A binder for this site has to satisfy several kinds of chemistry at once. The target, a ParB/Sulfiredoxin domain-containing protein from Bacteroidota, presents tryptophan and histidine rings among acidic and basic side chains, along with loops whose backbone can form hydrogen bonds. The problem is to cover the nonpolar parts without leaving polar groups stripped of water and short of a partner.

Target sequence: MNVLDKTNILNTIANKQAELRSTHKKLSLPLINRLYKKMARGIKFDAIKVCDSLIIDGHHRYISSLLADVDLETLKSPKTSATIAYDWTEVDFVAEDWDTEDDILHWNHLDAQSNILALEELLELTR

The starting design, a 65-residue minibinder that meets the target with two helices: VALTRQERLRRRKREVEQRMEDVWRSYKEARAASVSPNPEPYYRSIRSLREEYRSLLNQLEELEQ

All structures here are computed, and so is every verdict on whether a swap strengthens, weakens or maintains binding; nothing is measured. Each mutant is made from, and compared with, the best design so far, which I call the template.

Arg5Gly, near the start of the binder's first helix, is predicted to impair binding severely. Arg5 rests against the target's Ile84 in the template, whereas the glycine mutant cannot be placed on the target with confidence. Glycine removes the side chain and also favors helices poorly, so lost packing and a frayed helix end are both plausible causes.

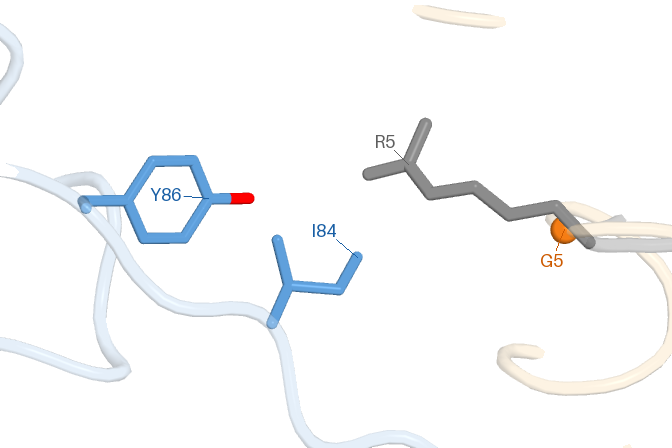
Arg5Gly beside Ile84 and Tyr86, with the old side chain in gray, the new residue in orange and target residues in blue, as in all the close-ups. Dashes in these pictures mark polar contacts in a single prediction; the description keeps to bonds found in a majority of the models.

Asn38Ser, in the loop between the binder's helices, scores about level with the template. Asn38 only grazes the target's Gln113, and serine finds no lasting partner. Other contacts shift in both directions: the binder's Glu51 gains a hydrogen bond to target His60, its Arg44 moves its packing from target Asp46 to Trp107, and its Tyr43 loses touch with target Leu110. With no net benefit, the swap is not kept.

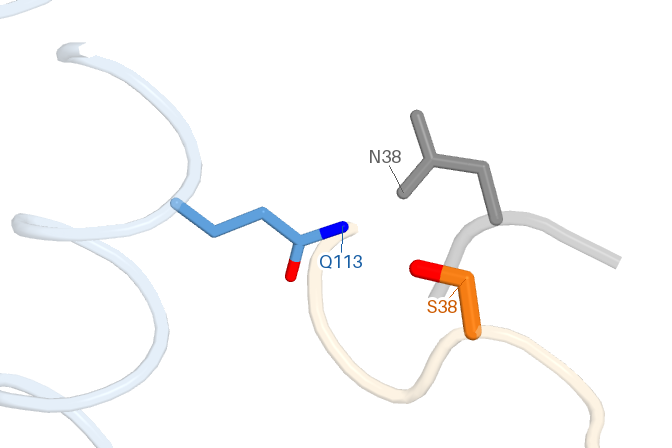
Asn38Ser and the target's Gln113.

Glu51Leu and Asn58Gln, made together in the second helix, give a large predicted loss. In the template, Glu51 sits near the target's Asp57, and Asn58 lies against target Lys26. Removing one of two neighboring negative charges looks attractive on paper, yet the mutant has no reliable bound arrangement. Leucine may suit this partly polar spot badly, but the damage cannot be assigned to either swap alone.

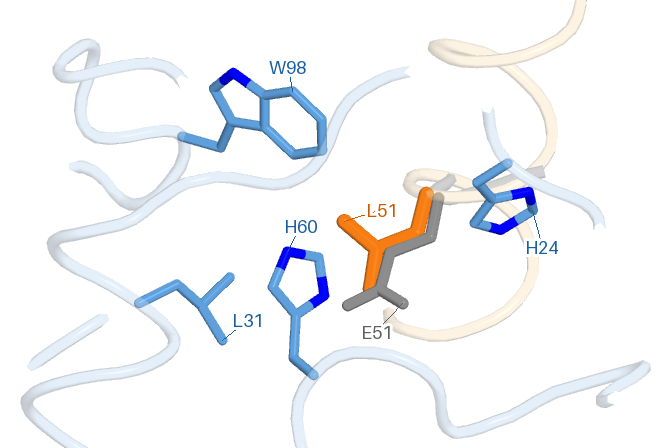
Glu51Leu among the target's His24, Leu31, His60 and Trp98.

With Ser55Asn, also in the second helix, the modelled interface improves greatly. Serine simply rests against the target's His24. Asparagine keeps that contact and adds hydrogen bonds to the backbone of Thr23 and Lys25 on either side, while the binder's Glu51 gains a hydrogen bond to target His60. An amide can both donate and accept, and it reaches farther than a serine hydroxyl, which probably lets it satisfy this stretch of loop backbone. This mutant becomes the template.

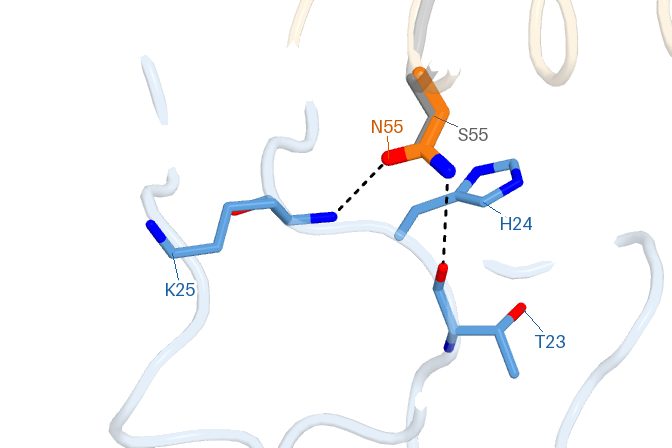
Ser55Asn with the target's Thr23, His24 and Lys25.

Arg8Ile, in the first helix, is expected to help binding. Arg8 touches the target's Ser81 and hydrogen-bonds to its backbone. Isoleucine gives up that bond but lies against both Ser81 and Ala82. Meanwhile the binder's Arg5 gains hydrogen bonds to the backbone of those same residues and settles against Ala82. A reasonable reading is that a compact nonpolar side chain covers the loop while leaving its backbone available to Arg5. Ile8 is carried forward.

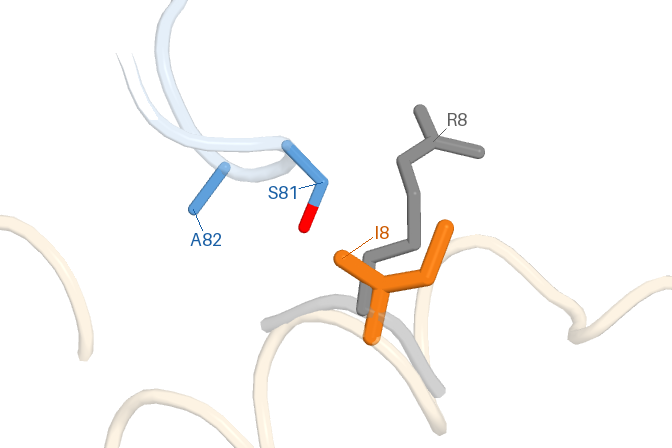
Arg8Ile next to the target's Ser81 and Ala82.

The double mutant Arg10Glu with Asn58Thr scores above the template. Position 10, in the first helix, has no consistent target contact with either side chain. In the second helix, Thr58 touches the target's Lys25 as well as Lys26, where asparagine touches only Lys26, and the binder's Glu62 stops packing against Lys25. Threonine's methyl group may suit the hydrocarbon stems of the lysines, but the charge reversal at position 10 could also matter indirectly. Both swaps enter the template, with their shares of the gain unresolved.

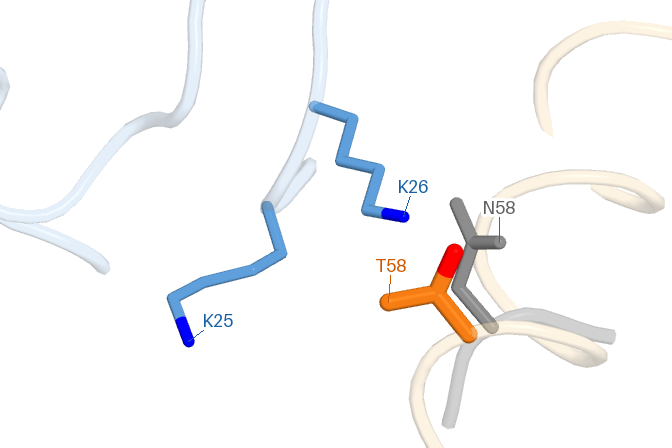
Asn58Thr alongside the target's Lys25 and Lys26.

Lys28Tyr leaves predicted binding essentially unchanged. Neither lysine nor tyrosine engages the target from this part of the first helix, so the new ring presumably has nothing to cover. The template keeps Lys28.

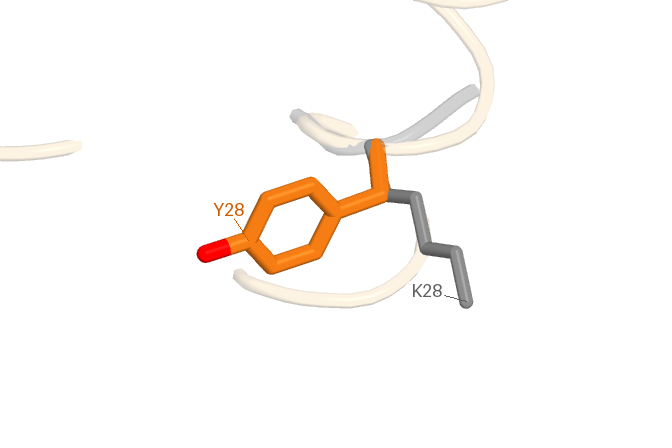
Lys28Tyr, with no target residue near enough to draw.

Arg50Lys, in the second helix, scores about the same as the template. Arg50 forms salt bridges with the target's Asp99 and Asp103, while lysine holds no stable contact despite carrying the same charge. The binder's Arg44 picks up packing against target Trp107. Either that compensates, or the bridges are worth little, as is common for ion pairs that compete with water. Arg50 stays.

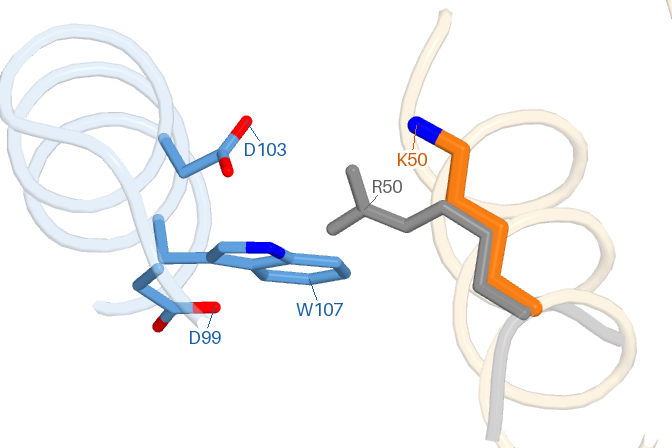
Arg50Lys with the target's Asp99, Asp103 and Trp107.

Arg50Glu reverses the charge at that position and is predicted to be neutral too. The bridges from position 50 disappear, but other binder arginines form new ones: Arg47 with target Asp99, and Arg44 with target Asp111. Arg44 also trades its packing against target Asp46 for Trp107. Neighboring arginines seem able to serve this acidic patch in more than one way, which would make Arg50 dispensable. The template is unchanged.

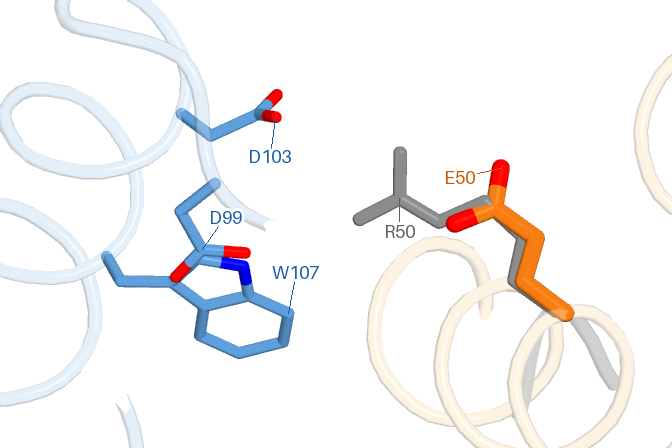
Arg50Glu near the target's Asp99, Asp103 and Trp107.

With Arg54His, one turn farther along the second helix, the modelled interface deteriorates sharply. Both side chains lie against the target's Trp98. Elsewhere, the binder's Arg50 gains a hydrogen bond to the Trp98 backbone, and its Glu62 replaces its Thr58 in packing against target Lys25. These small shifts do not explain so large a loss. Arginine's long, positively charged side chain may suit the indole ring and its acidic neighbors in a way that a shorter, mostly neutral histidine cannot.

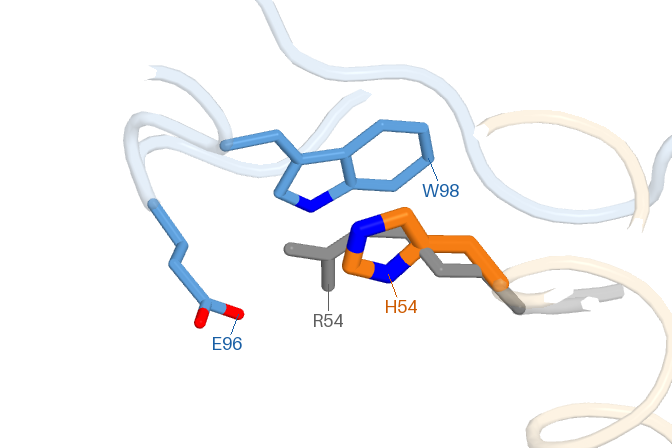
Arg54His beside the target's Glu96 and Trp98.

Gln18Arg, midway along the first helix, is expected neither to help nor to hurt. The position has no persistent contact with the target before or after, so the added charge apparently finds no partner. The swap is not adopted.

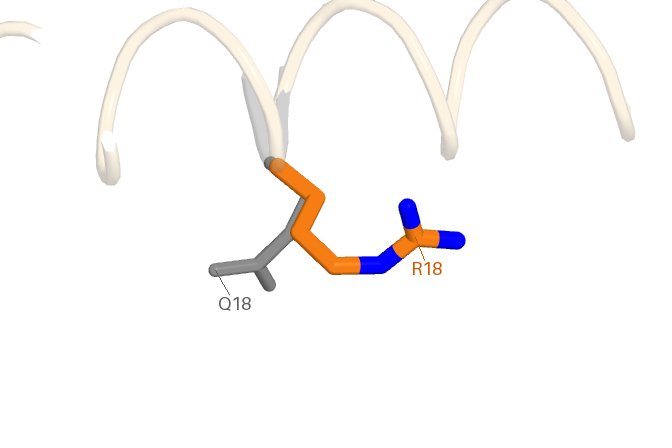
Gln18Arg, with no target residue within drawing range.

Tyr43Leu combined with Arg54His, both in the second helix, scores below the template. Leucine touches the same target residues as tyrosine (His106, Trp107 and Leu110), and His54 still meets target Trp98. The binder's Pro39 and Glu40 gain contacts with target Gln113, while its Thr58 loses target Lys25. The loss is milder than with Arg54His alone, so Leu43 may offset some of the harm, but it is not tested beside Arg54. Neither swap is kept.

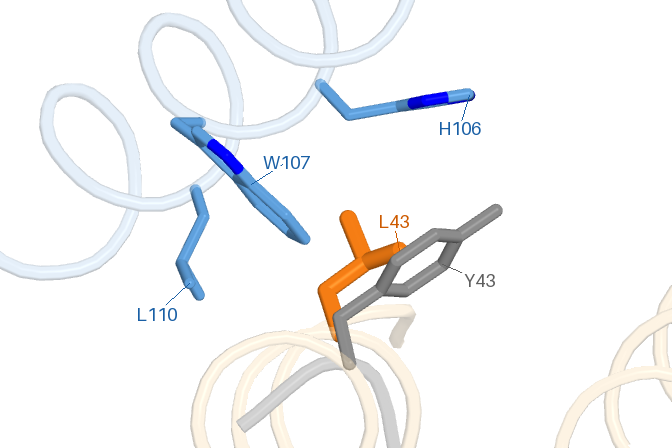
Tyr43Leu with the target's His106, Trp107 and Leu110.

Pro39Leu combined with Arg54His is predicted to impair binding heavily. Pro39, at the start of the second helix, just brushes the target's Leu110, and leucine makes no dependable contact. His54 remains against target Trp98, and the binder's Arg50 again bonds to that residue's backbone. The outcome resembles that of Arg54His alone, suggesting that the histidine is enough to account for it and Leu39 offers no rescue.

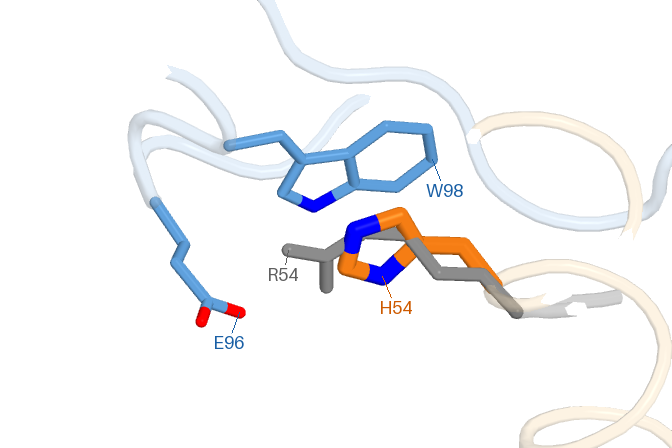
The Arg54His swap of this pair, with the target's Glu96 and Trp98.

Asn55Gln scores on a par with the template. Glutamine preserves the hydrogen bonds to the backbone of the target's Thr23 and Lys25 and the contact with His24, and adds a hydrogen bond to target Tyr86. The binder's Leu9 and Gln59 gain contacts around target Ala82, but its Ile8 loses Ala82 and its Thr58 loses target Lys26. The amide appears to matter more than the exact length of its tether. Asn55 remains in the template.

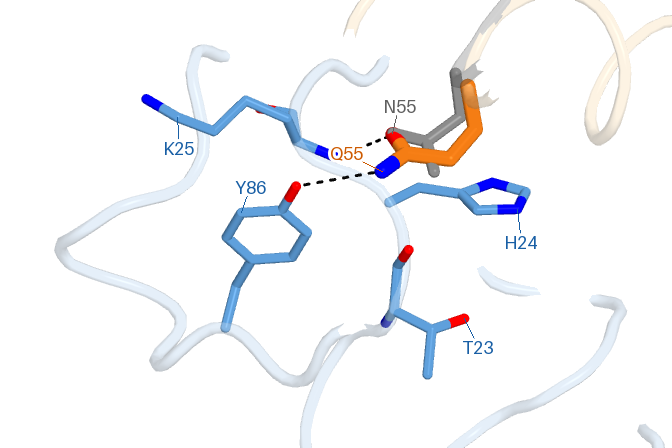
Asn55Gln among the target's Thr23, His24, Lys25 and Tyr86.

Arg54Tyr brings a large predicted loss. Tyrosine lies against the target's Trp98 as arginine does, and the only contact lost is between the binder's Thr58 and target Lys26, which hardly explains the result. Since histidine and tyrosine both fare badly, merely touching the tryptophan seems insufficient. A cation-π interaction, or attraction to the target's nearby Glu96 and Asp99, would fit the preference for arginine, though both are inferences.

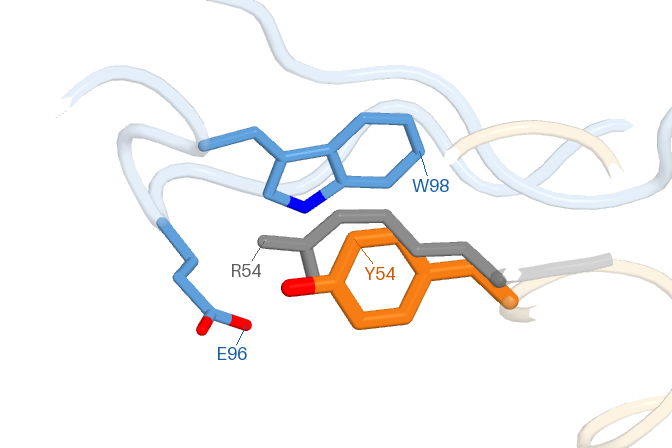
Arg54Tyr next to the target's Glu96 and Trp98.

Asn55Ser, which restores the starting residue, is expected to hurt binding. Serine keeps the contact with the target's His24 and, in this background, a hydrogen bond to the Lys25 backbone, but it no longer bonds to Thr23. New contacts between the binder's Gln59 and target Tyr86 do not make up the difference. This supports the idea that position 55 works best when it bonds to the backbone on both sides of His24.

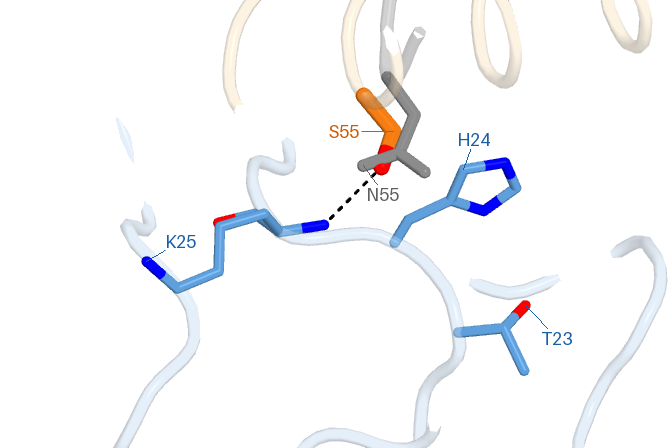
Asn55Ser with the target's Thr23, His24 and Lys25.

Arg50Lys together with Arg54His scores far below the template. Lys50 keeps a salt bridge to the target's Asp103 but not Asp99, and His54 stays against target Trp98. The binder gains contacts around target Trp107, Leu110 and Gln113, while its Ile8 and Arg12 leave target Ala82 and its Asn55 loses the bond to target Thr23. Because Arg50Lys alone is neutral and Arg54His alone is very costly, the histidine is the likely cause.

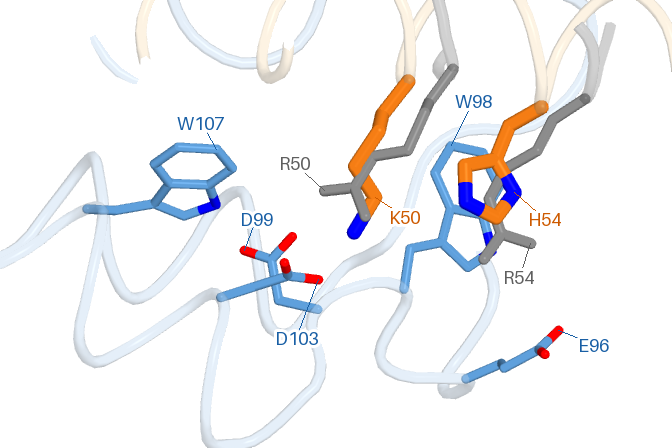
Arg50Lys and Arg54His with the target's Glu96, Trp98, Asp99, Asp103 and Trp107.

With Asn55Tyr, the modelled interface deteriorates badly. Tyrosine still touches the target's His24, but the hydrogen bonds to the Thr23 and Lys25 backbone are gone. Distant contacts suffer too: the binder's Arg5 loses part of its hold on target Ser81 and Ala82, and its Tyr43 leaves target Trp107. The binder's Arg47 gains a salt bridge to target Asp111 but also approaches the target's positively charged Lys38. The ring probably cannot fit where the amide does and shifts the whole binder.

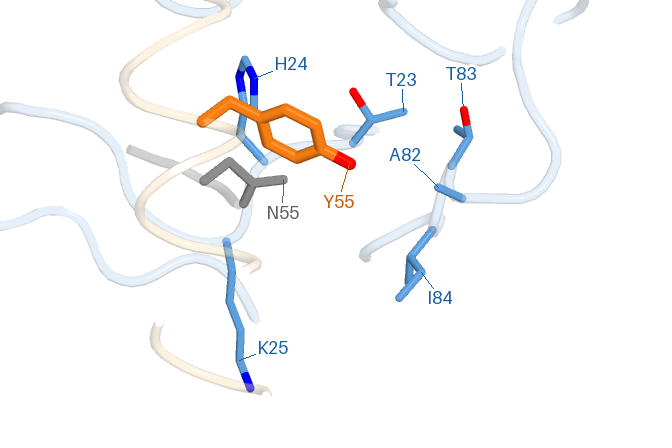
Asn55Tyr with the target's Thr23, His24, Lys25, Ala82, Thr83 and Ile84.

Gln59Gly, late in the second helix, makes no appreciable difference to predicted binding. Gln59 has only glancing contact with the target's Ala82, Ile84 and Tyr86 in the template, and glycine has none that persists. There seems to be little to lose here, and the template stays as it is.

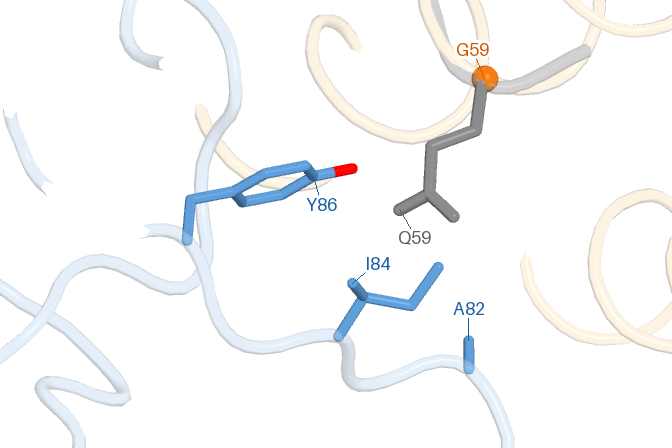
Gln59Gly near the target's Ala82, Ile84 and Tyr86.

The best design overall carries Arg8Ile, Arg10Glu, Ser55Asn and Asn58Thr. It scores far above the starting design, and its interface is predicted with confidence.

Its sequence: VALTRQEILERRKREVEQRMEDVWRSYKEARAASVSPNPEPYYRSIRSLREEYRNLLTQLEELEQ

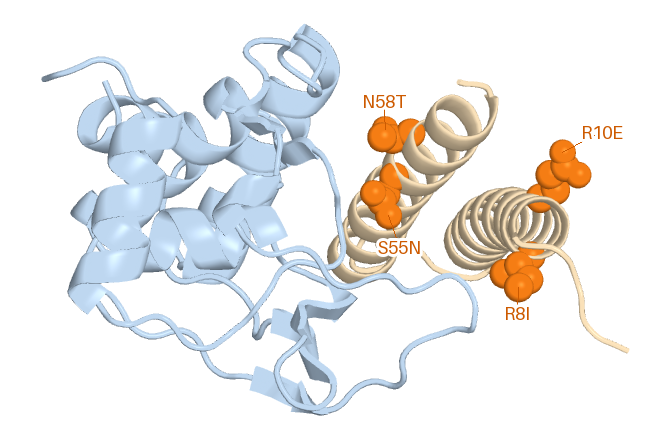
The whole final complex, with the target in pale blue, the binder in pale orange and the side chains that differ from the start as orange spheres.

For this target, the predictions most clearly favor an amide at binder position 55 and arginine at 54. Asparagine or glutamine at 55 bonds to the backbone of the target's Thr23 and Lys25, where serine does less well and tyrosine much worse. Arg54 lies against target Trp98, and neither histidine nor tyrosine can stand in for it. In the first helix, the predictions favor Arg5 bonding to the backbone of target Ser81 and Ala82, with nonpolar Ile8 packed beside it. Thr58, against target Lys25 and Lys26, is favored in combination with Glu10.

The rest of the modelled interface includes the binder's Tyr43 on target His106, Trp107 and Leu110, its Arg44 paired with target Asp46, and its Glu51 bonded to target His60, although no single swap tests these. The changes to avoid are glycine at binder position 5, rings at 54 or 55, and the pairing of Leu51 with Gln58. The swaps tried at binder positions 18, 28, 38, 50 and 59 make little predicted difference on their own, even where they remove convincing-looking salt bridges.